Engineer: What surface does this nanobody cover on the bacterial putative translation initiation factor SUI1?

Target: MSDDSLVYSTGSGRINQQKEKSITPSDGYARVRRETKGRKGKGVIVISGLGLDNKALKELAKKLKKTCGSGGSVVDETIEVQGDKRDVIQQVLEKAGFKVKFTGG

Starting nanobody: QVQLQESGGGLVQPGGSLRLSCAASGSLSGITSTGWYRQDPGKGRELVALILRGGMELYAGSVKGRFTISRDNAKNTVYLEMSSLKPEDTAVYYCNARIQGPSGPLIQFWGQGTQVTVSS

Predicted structure:
Amino acid sequence: MSDDSLVYSTGSGRINQQKEKSITPSDGYARVRRETKGRKGKGVIVISGLGLDNKALKELAKKLKKTCGSGGSVVDETIEVQGDKRDVIQQVLEKAGFKVKFTGG
Amino acid sequence: QVQLQESGGGLVQPGGSLRLSCAASGSLSGITSTGWYRQDPGKGRELVALILRGGMELYAGSVKGRFTISRDNAKNTVYLEMSSLKPEDTAVYYCNARIQGPSGPLIQFWGQGTQVTVSS
């Protein structure tokens, strides 16, 4: 549940934007990792660090799934896309304006 | 410091159209997204549309095909063209910007809101 960063207040000017309780802070990088544990196929690509709320993540996930031609979902503050199309996902994220880091291999 | 100023709200009949504007000023480097959320009384803010730094547009399902977000970088202004308006689009519309500093956290800024009322 997000904080009340909205209601006021221009008194000090900083109160209304300092806390984003419903969105995990980001360092400016989308983090992309491949997860094959327990998978027989190509696994999933897990994307984190996007700095978007859940509804925005669902809409971005729709675009990623369509581009990859595969299933996927939003889990917590991550997007999971089935398969191994890491390079396609990177291109979409970069076109959206994210810097991309591969983590975990 | 970022200031966001919305304009363009008002009263309109069902099926009508409005254009919202959000002018941004202040220290605008590092913007990762700009867009609109809306809020009914007593409820949380709901996504309407975002334009990401690279130009990708995201829309809530309830407005897709009826609303269009666009950006004029020269004026630091984001627009929401709303058409085929329905009574359920009645809400306060808030401009939102997300900014990532070079080494700092993501910070979210909100405007004061502009009322849109769709009623016969």

Analyst: It spans two helices, around target K55 to K63 and V92 to A96, the loop at target G51 to D53, and part of the N-terminal stretch. CDR2 lies against the helices, while CDR3 reaches target Q17, E20, S26, G51 and D53. Numbering is sequential along each chain, with no antibody scheme. Every structure and binding effect here is computed, not measured.

Engineer: What does I107V do in CDR3?

Analyst: It is predicted to boost binding greatly, and becomes the template, the design that later mutants are built on and compared with. Binder I107 only grazes target Q17, and valine has no lasting contact, so the site itself explains little. Elsewhere, binder L52 meets target F98 and binder R53 hydrogen-bonds to the target G97 backbone, while binder Q100 loses its bond to target S26.

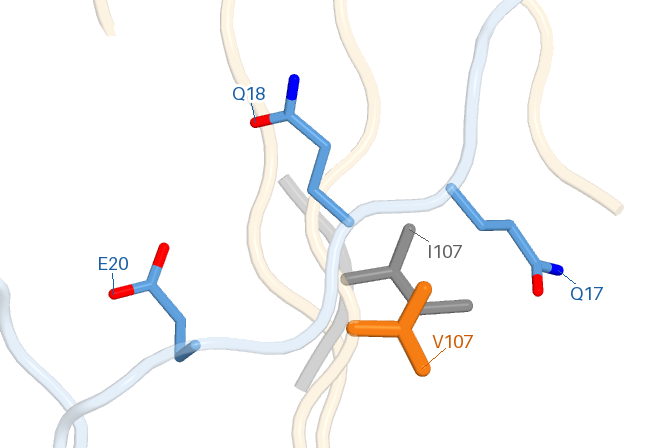
I107V near target Q17, Q18 and E20, with the old side chain gray, the new one orange and target residues blue. Here and below, any dashes link polar atoms that lie close in one sampled model; the description keeps to bonds found in a majority of the models.

Engineer: How about L50D, R53T and G54F in CDR2, with L106M in CDR3?

Analyst: Predicted affinity decreases sharply, and no reliable binding arrangement emerges. In the template, binder R53 and G54 bond to the backbone of target G97 and A96, and binder L106 rests on target G51. Aspartate at binder 50 may put a charge in nonpolar surroundings, but the causes cannot be separated.

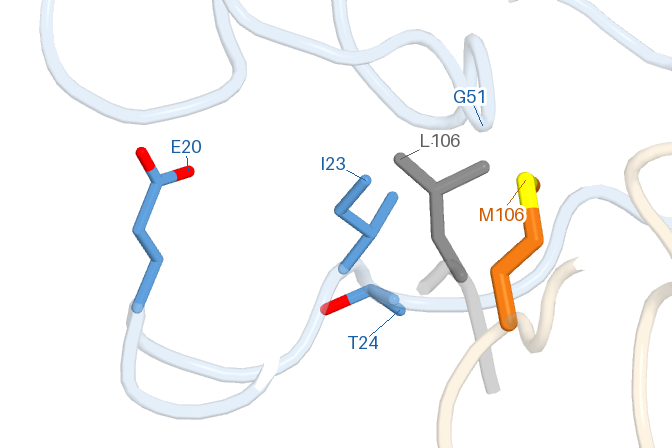
L106M with target E20, I23, T24 and G51.

Engineer: And T32I in CDR1, with G54L and V107L?

Analyst: This mutant is favored by the calculation and becomes the template. Binder T32 has no stable partner, whereas I32 lies against target G51 and F98, a good setting for a nonpolar side chain. Binder L54 keeps the backbone bond to target A96 and covers target K95 to G97, and binder L107 reaches target K19. Binder R53 gains a backbone bond to target A96, although binder R98 loses its salt bridge to target D53. Added nonpolar contact plausibly helps, with the credit shared.

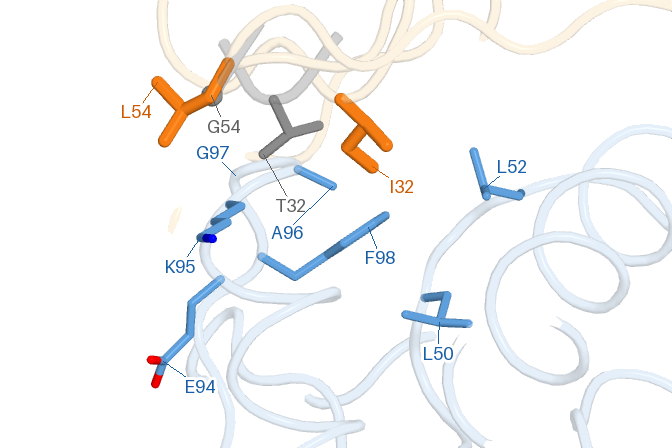
G54L and T32I among target L50, L52, K95, A96, G97 and F98.

Engineer: What follows from S33R, Y59D and F109M?

Analyst: They are expected to hurt badly. Binder R33 gains a salt bridge to target D53, but M109 gives up the phenylalanine's contact with target Q17, and D59 sits near the like-charged target E59. The nanobody moves, separating binder I32 from target G51 and binder L52 from target F98. The new charge pair apparently cannot make up for that.

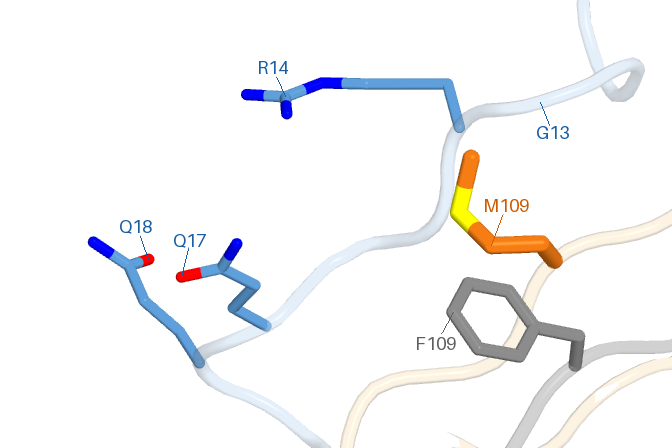
F109M near target G13, R14, Q17 and Q18.

Engineer: What about I32N, E57D, L58Y and R98G?

Analyst: That mutant scores far below the template and cannot be placed with confidence. It replaces binder I32 beside target F98, binder L58 against target E59, L60 and K63, and binder R98, which pairs with target E20 and bonds to the target G51 backbone. Changing several anchors together is probably too much.

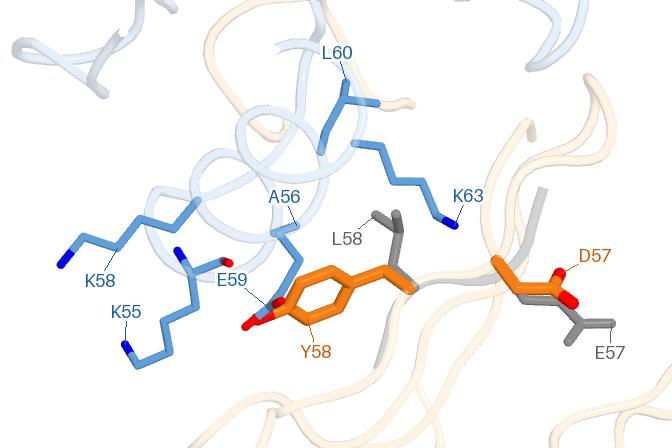
L58Y and E57D, overlaid on the template's pose, with target A56, E59, L60 and K63.

Engineer: Suppose we take L50Q, R53Y and L106W?

Analyst: Binding is predicted to diminish greatly, with no dependable model of the complex. Binder R53 normally bonds to the backbone at target A96 and G97, and binder L106 fits against target E20 and G51. Tryptophan may be too bulky there, though either partner mutation could be responsible.

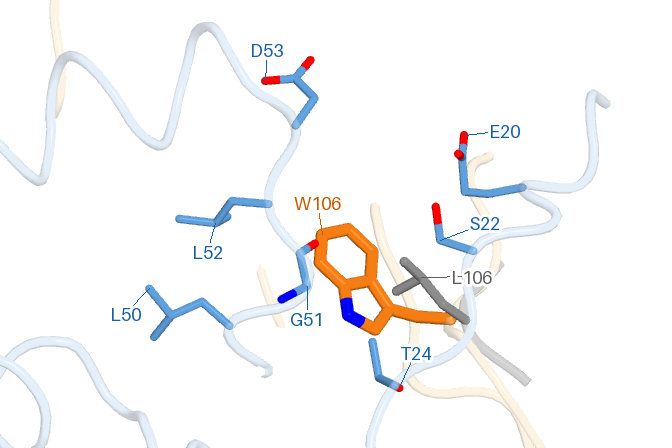
L106W, overlaid on the template's pose, with target E20, S22, T24 and G51.

Engineer: How do M56Y, Q108T and F109E fare?

Analyst: They are strongly disfavored by the calculation. Binder Y56 touches target K63 and A96 just as methionine does, but T108 drops the hydrogen bond to target E20, and E109 leaves target Q17. The nanobody repositions, and binder R53 and L54 lose their backbone bonds to target A96, which may be the more serious loss.

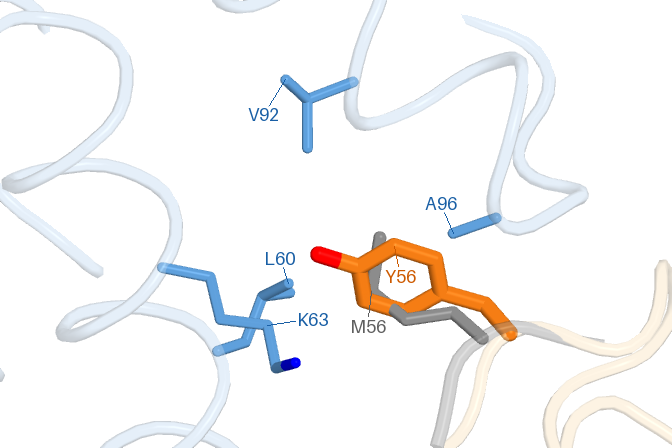
M56Y with target L60, K63, V92 and A96.

Engineer: And Q108D alone?

Analyst: Predicted affinity is essentially unchanged, so the template stays. The glutamine's hydrogen bond to target E20 disappears, and in an adjusted orientation the aspartate only brushes target Y8 and S9. That bond seems dispensable, or is offset by binder L50 settling against target A56.

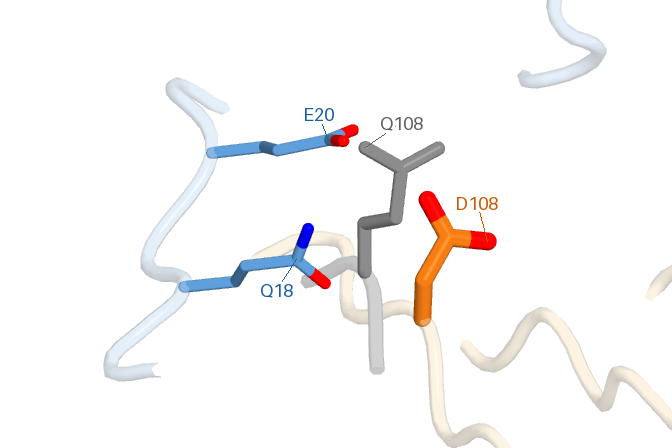
Q108D near target Q18 and E20.

Engineer: What happens with Q100Y, L106S, L107Y and Q108W, all in CDR3?

Analyst: The mutant falls far below the template in predicted affinity. Binder Y100 trades a hydrogen bond to target T24 for contact with target S26 to G28, Y107 stays on target K19, and W108 spreads over target E20, I23 and D53. However, the small S106 gives up leucine's fit against target G51, and binder L52 parts from target F98. Extra aromatic surface does not appear to compensate.

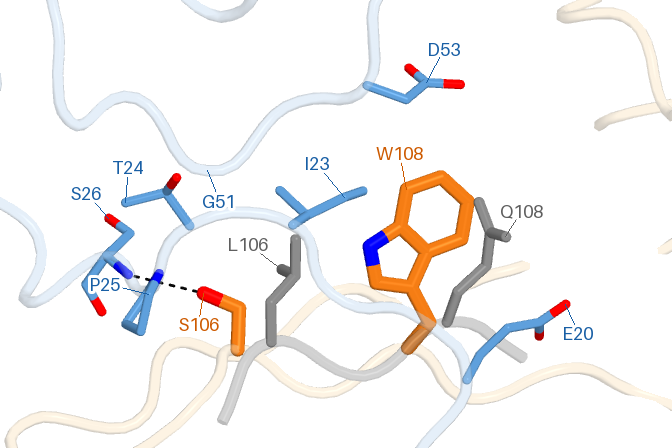
Q108W and L106S with target E20, I23, T24, G51 and D53.

Engineer: And Q100R, S103T, P105I and Q108D in the same loop?

Analyst: Predicted affinity increases, and this is the new template. Binder R100 keeps the bond to target T24 and extends to target G28, while T103, I105 and D108 touch the target only lightly. The notable change is in their neighbors: binder G104 and L106 now bond backbone to backbone with target T24 and S22, much as paired strands do. That may outweigh the lost salt bridge from binder R98 to target E20. Q108D is neutral alone, so the others probably contribute, individually or in combination with it.

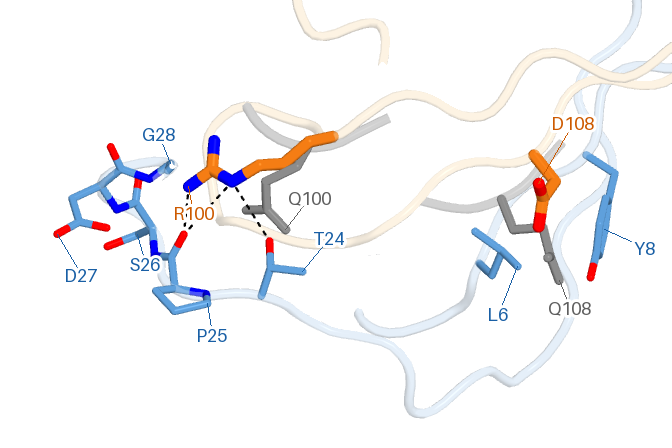
Q100R and Q108D with target Y8, T24, S26 and G28.

Engineer: What do L58V, R100G and G104L do?

Analyst: They are expected to hurt severely, and the complex no longer models convincingly. Valine shortens binder 58's reach toward the target helix, and glycine removes the side chain that meets target T24 and G28. Leucine at binder 104 may also crowd the backbone pairing with target T24.

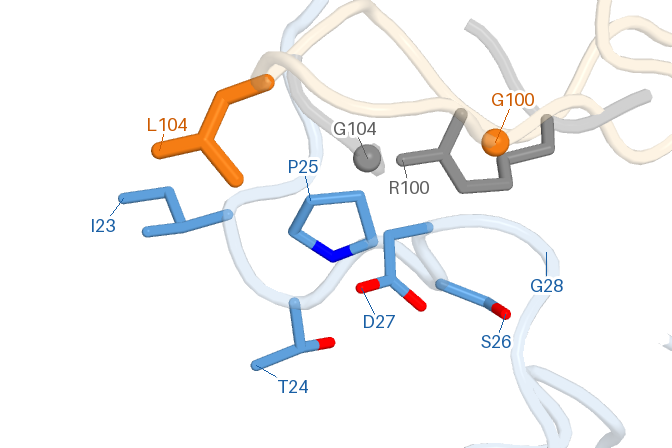
G104L and R100G, overlaid on the template's pose, with target T24, P25, S26 and G28.

Engineer: Does Y59H in CDR2 change anything?

Analyst: It scores level with the template and is not kept. Either ring merely skims target E59, which suggests a peripheral position, though the nanobody shifts and binder L58 picks up target A56.

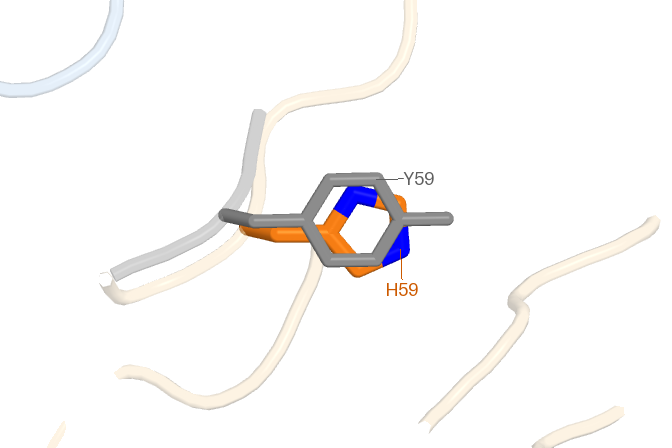
Y59H, with no target residue close enough to be drawn.

Engineer: And M56E?

Analyst: The calculation is about indifferent, so methionine stays. Glutamate keeps the contacts with target K63 and A96 and adds a salt bridge to that lysine, while binder E57 gains a backbone bond to it. The cost of taking water away from these charges may cancel the attraction.

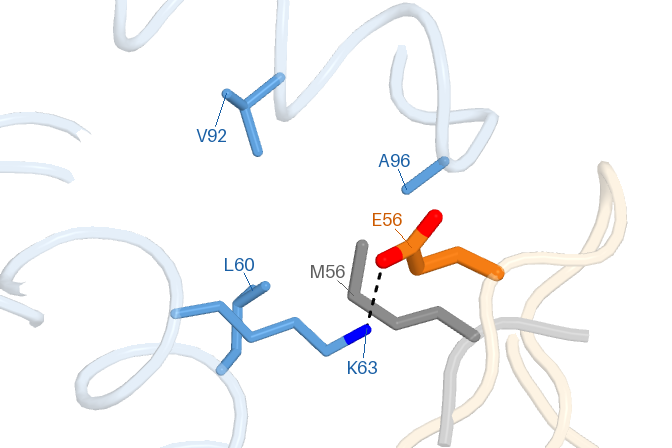
M56E with target L60, K63, V92 and A96.

Engineer: How about L50F, E57L, L106I and F109M?

Analyst: A large decrease in affinity is predicted, with no trustworthy placement. Of the replaced binder residues, only L106 is closely engaged, bonding to the target S22 backbone and resting against target T24 and G51. Isoleucine branches nearer the backbone and could disturb that fit, or phenylalanine at binder 50 could crowd target A56.

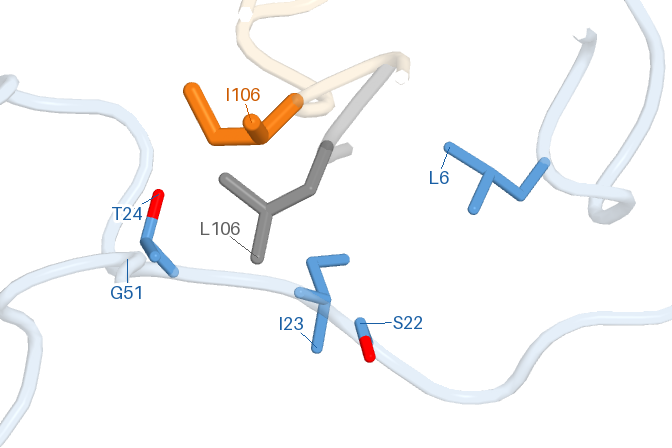
L106I, overlaid on the template's pose, with target S22, I23, T24 and G51.

Engineer: What of I32N, R100S, T103I and G104A?

Analyst: The calculation disfavors them heavily. Binder N32 bonds to the target G51 backbone but gives up isoleucine's nonpolar contact with target L52 and F98. Binder S100 bonds to target S26 instead of T24, I103 has no firm contact, and A104 loses the backbone pairing with target T24. Both regions seem to loosen, despite a restored salt bridge from binder R98 to target D53.

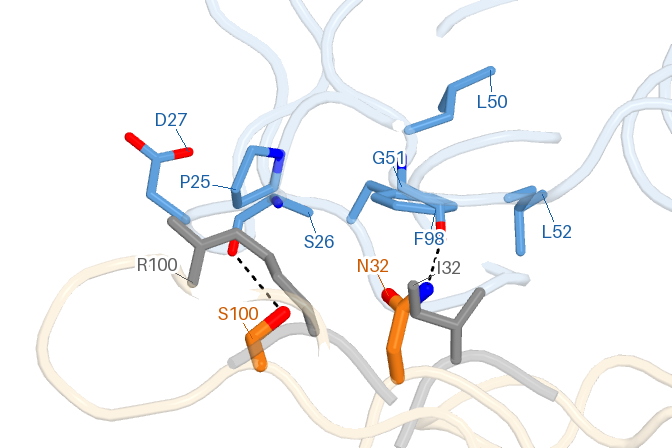
I32N and R100S with target S26, G51, L52 and F98.

Engineer: And S33K, L58E and L106M?

Analyst: These are predicted to diminish binding sharply, and the binding geometry is left uncertain. Binder S33 only grazes target L52, but both leucines are well seated. Glutamate at binder 58 would face target L60 and the like-charged E59, a plausible mismatch, while methionine at 106 alters the contact with target S22, T24 and G51.

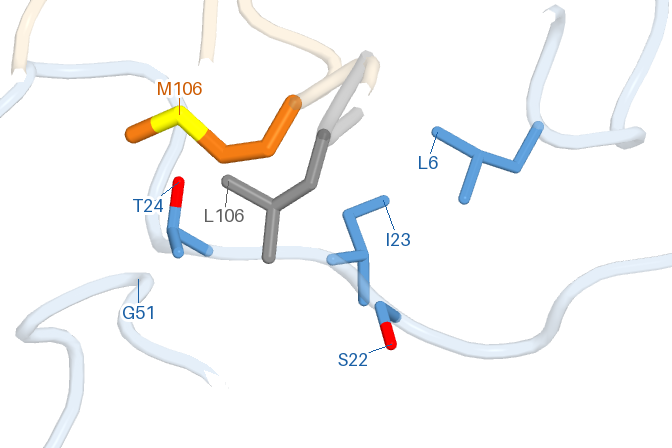
L106M, overlaid on the template's pose, with target S22, I23, T24 and G51.

Engineer: Where do L54I, Y59L and I105F land?

Analyst: Far below the template in the calculation. Binder F105 gains target D4 and K19, and L59 remains marginal. Binder I54 touches target K95 and G97 but loses A96, including the backbone bond, and binder R53 loses its own bond there. Branching close to the backbone may spoil this pairing, though it is not tested alone.

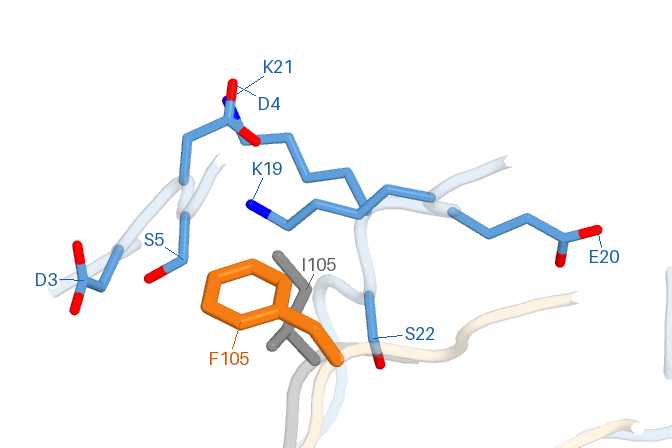
I105F with target D4, K19, E20 and S22.

Engineer: What does P102R do in CDR3?

Analyst: It is expected neither to help nor to hurt appreciably, and proline stays. Both residues just skirt target S26, so the added charge finds no partner.

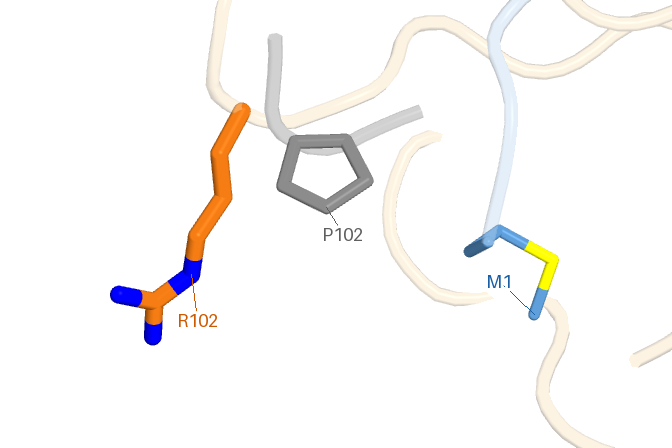
P102R with target M1.

Engineer: And I105M?

Analyst: Predicted affinity holds about steady, and the template stands. Methionine, like isoleucine, lies only loosely against target S22 and I23, so the exact nonpolar shape seems to matter little.

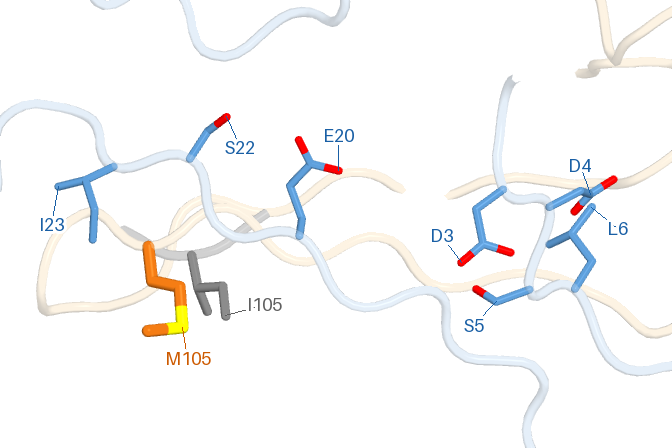
I105M with target L6, E20, S22 and I23.

Engineer: Which design comes out best?

Analyst: The one carrying T32I, G54L, Q100R, S103T, P105I, I107L and Q108D. It scores far above the start, with a confidently predicted interface.

Final nanobody: QVQLQESGGGLVQPGGSLRLSCAASGSLSGIISTGWYRQDPGKGRELVALILRLGMELYAGSVKGRFTISRDNAKNTVYLEMSSLKPEDTAVYYCNARIRGPTGILLDFWGQGTQVTVSS

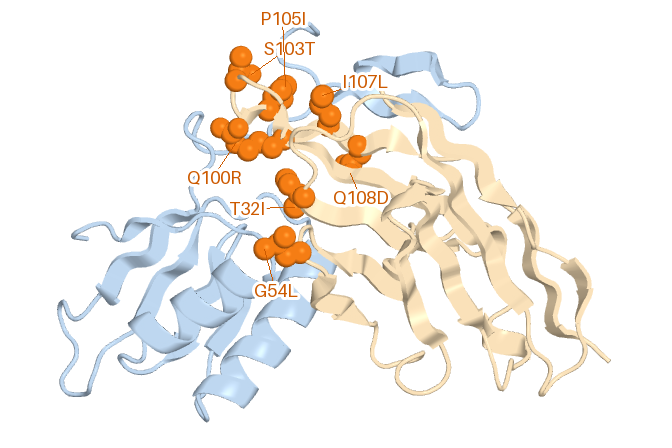
The final complex, with the target pale blue, the binder pale orange and side chains that differ from the start as orange spheres.

Engineer: So what does this target want from a binder?

Analyst: The predictions favor backbone pairing in two places: binder R53 and L54 with target A96, and binder G104 and L106 with target T24 and S22. Around these they favor nonpolar side chains, with binder I32 and L52 at target F98, L58 against the helix at target L60, and L106 at target G51. Arginines at binder 98 and 100 bond to target G51 and T24, and framework Y37 and L47 meet target D53 and K55.

Binder 56, 59, 102, 105 and 108 each tolerate a tested substitution, and an added salt bridge is no guarantee of a predicted gain. The calculations argue against making binder 32 polar, adding a side chain at 104, or replacing the leucines at 50, 54, 58 and 106. Those warnings all come from combined mutations, so they mark likely risks without singling out a cause.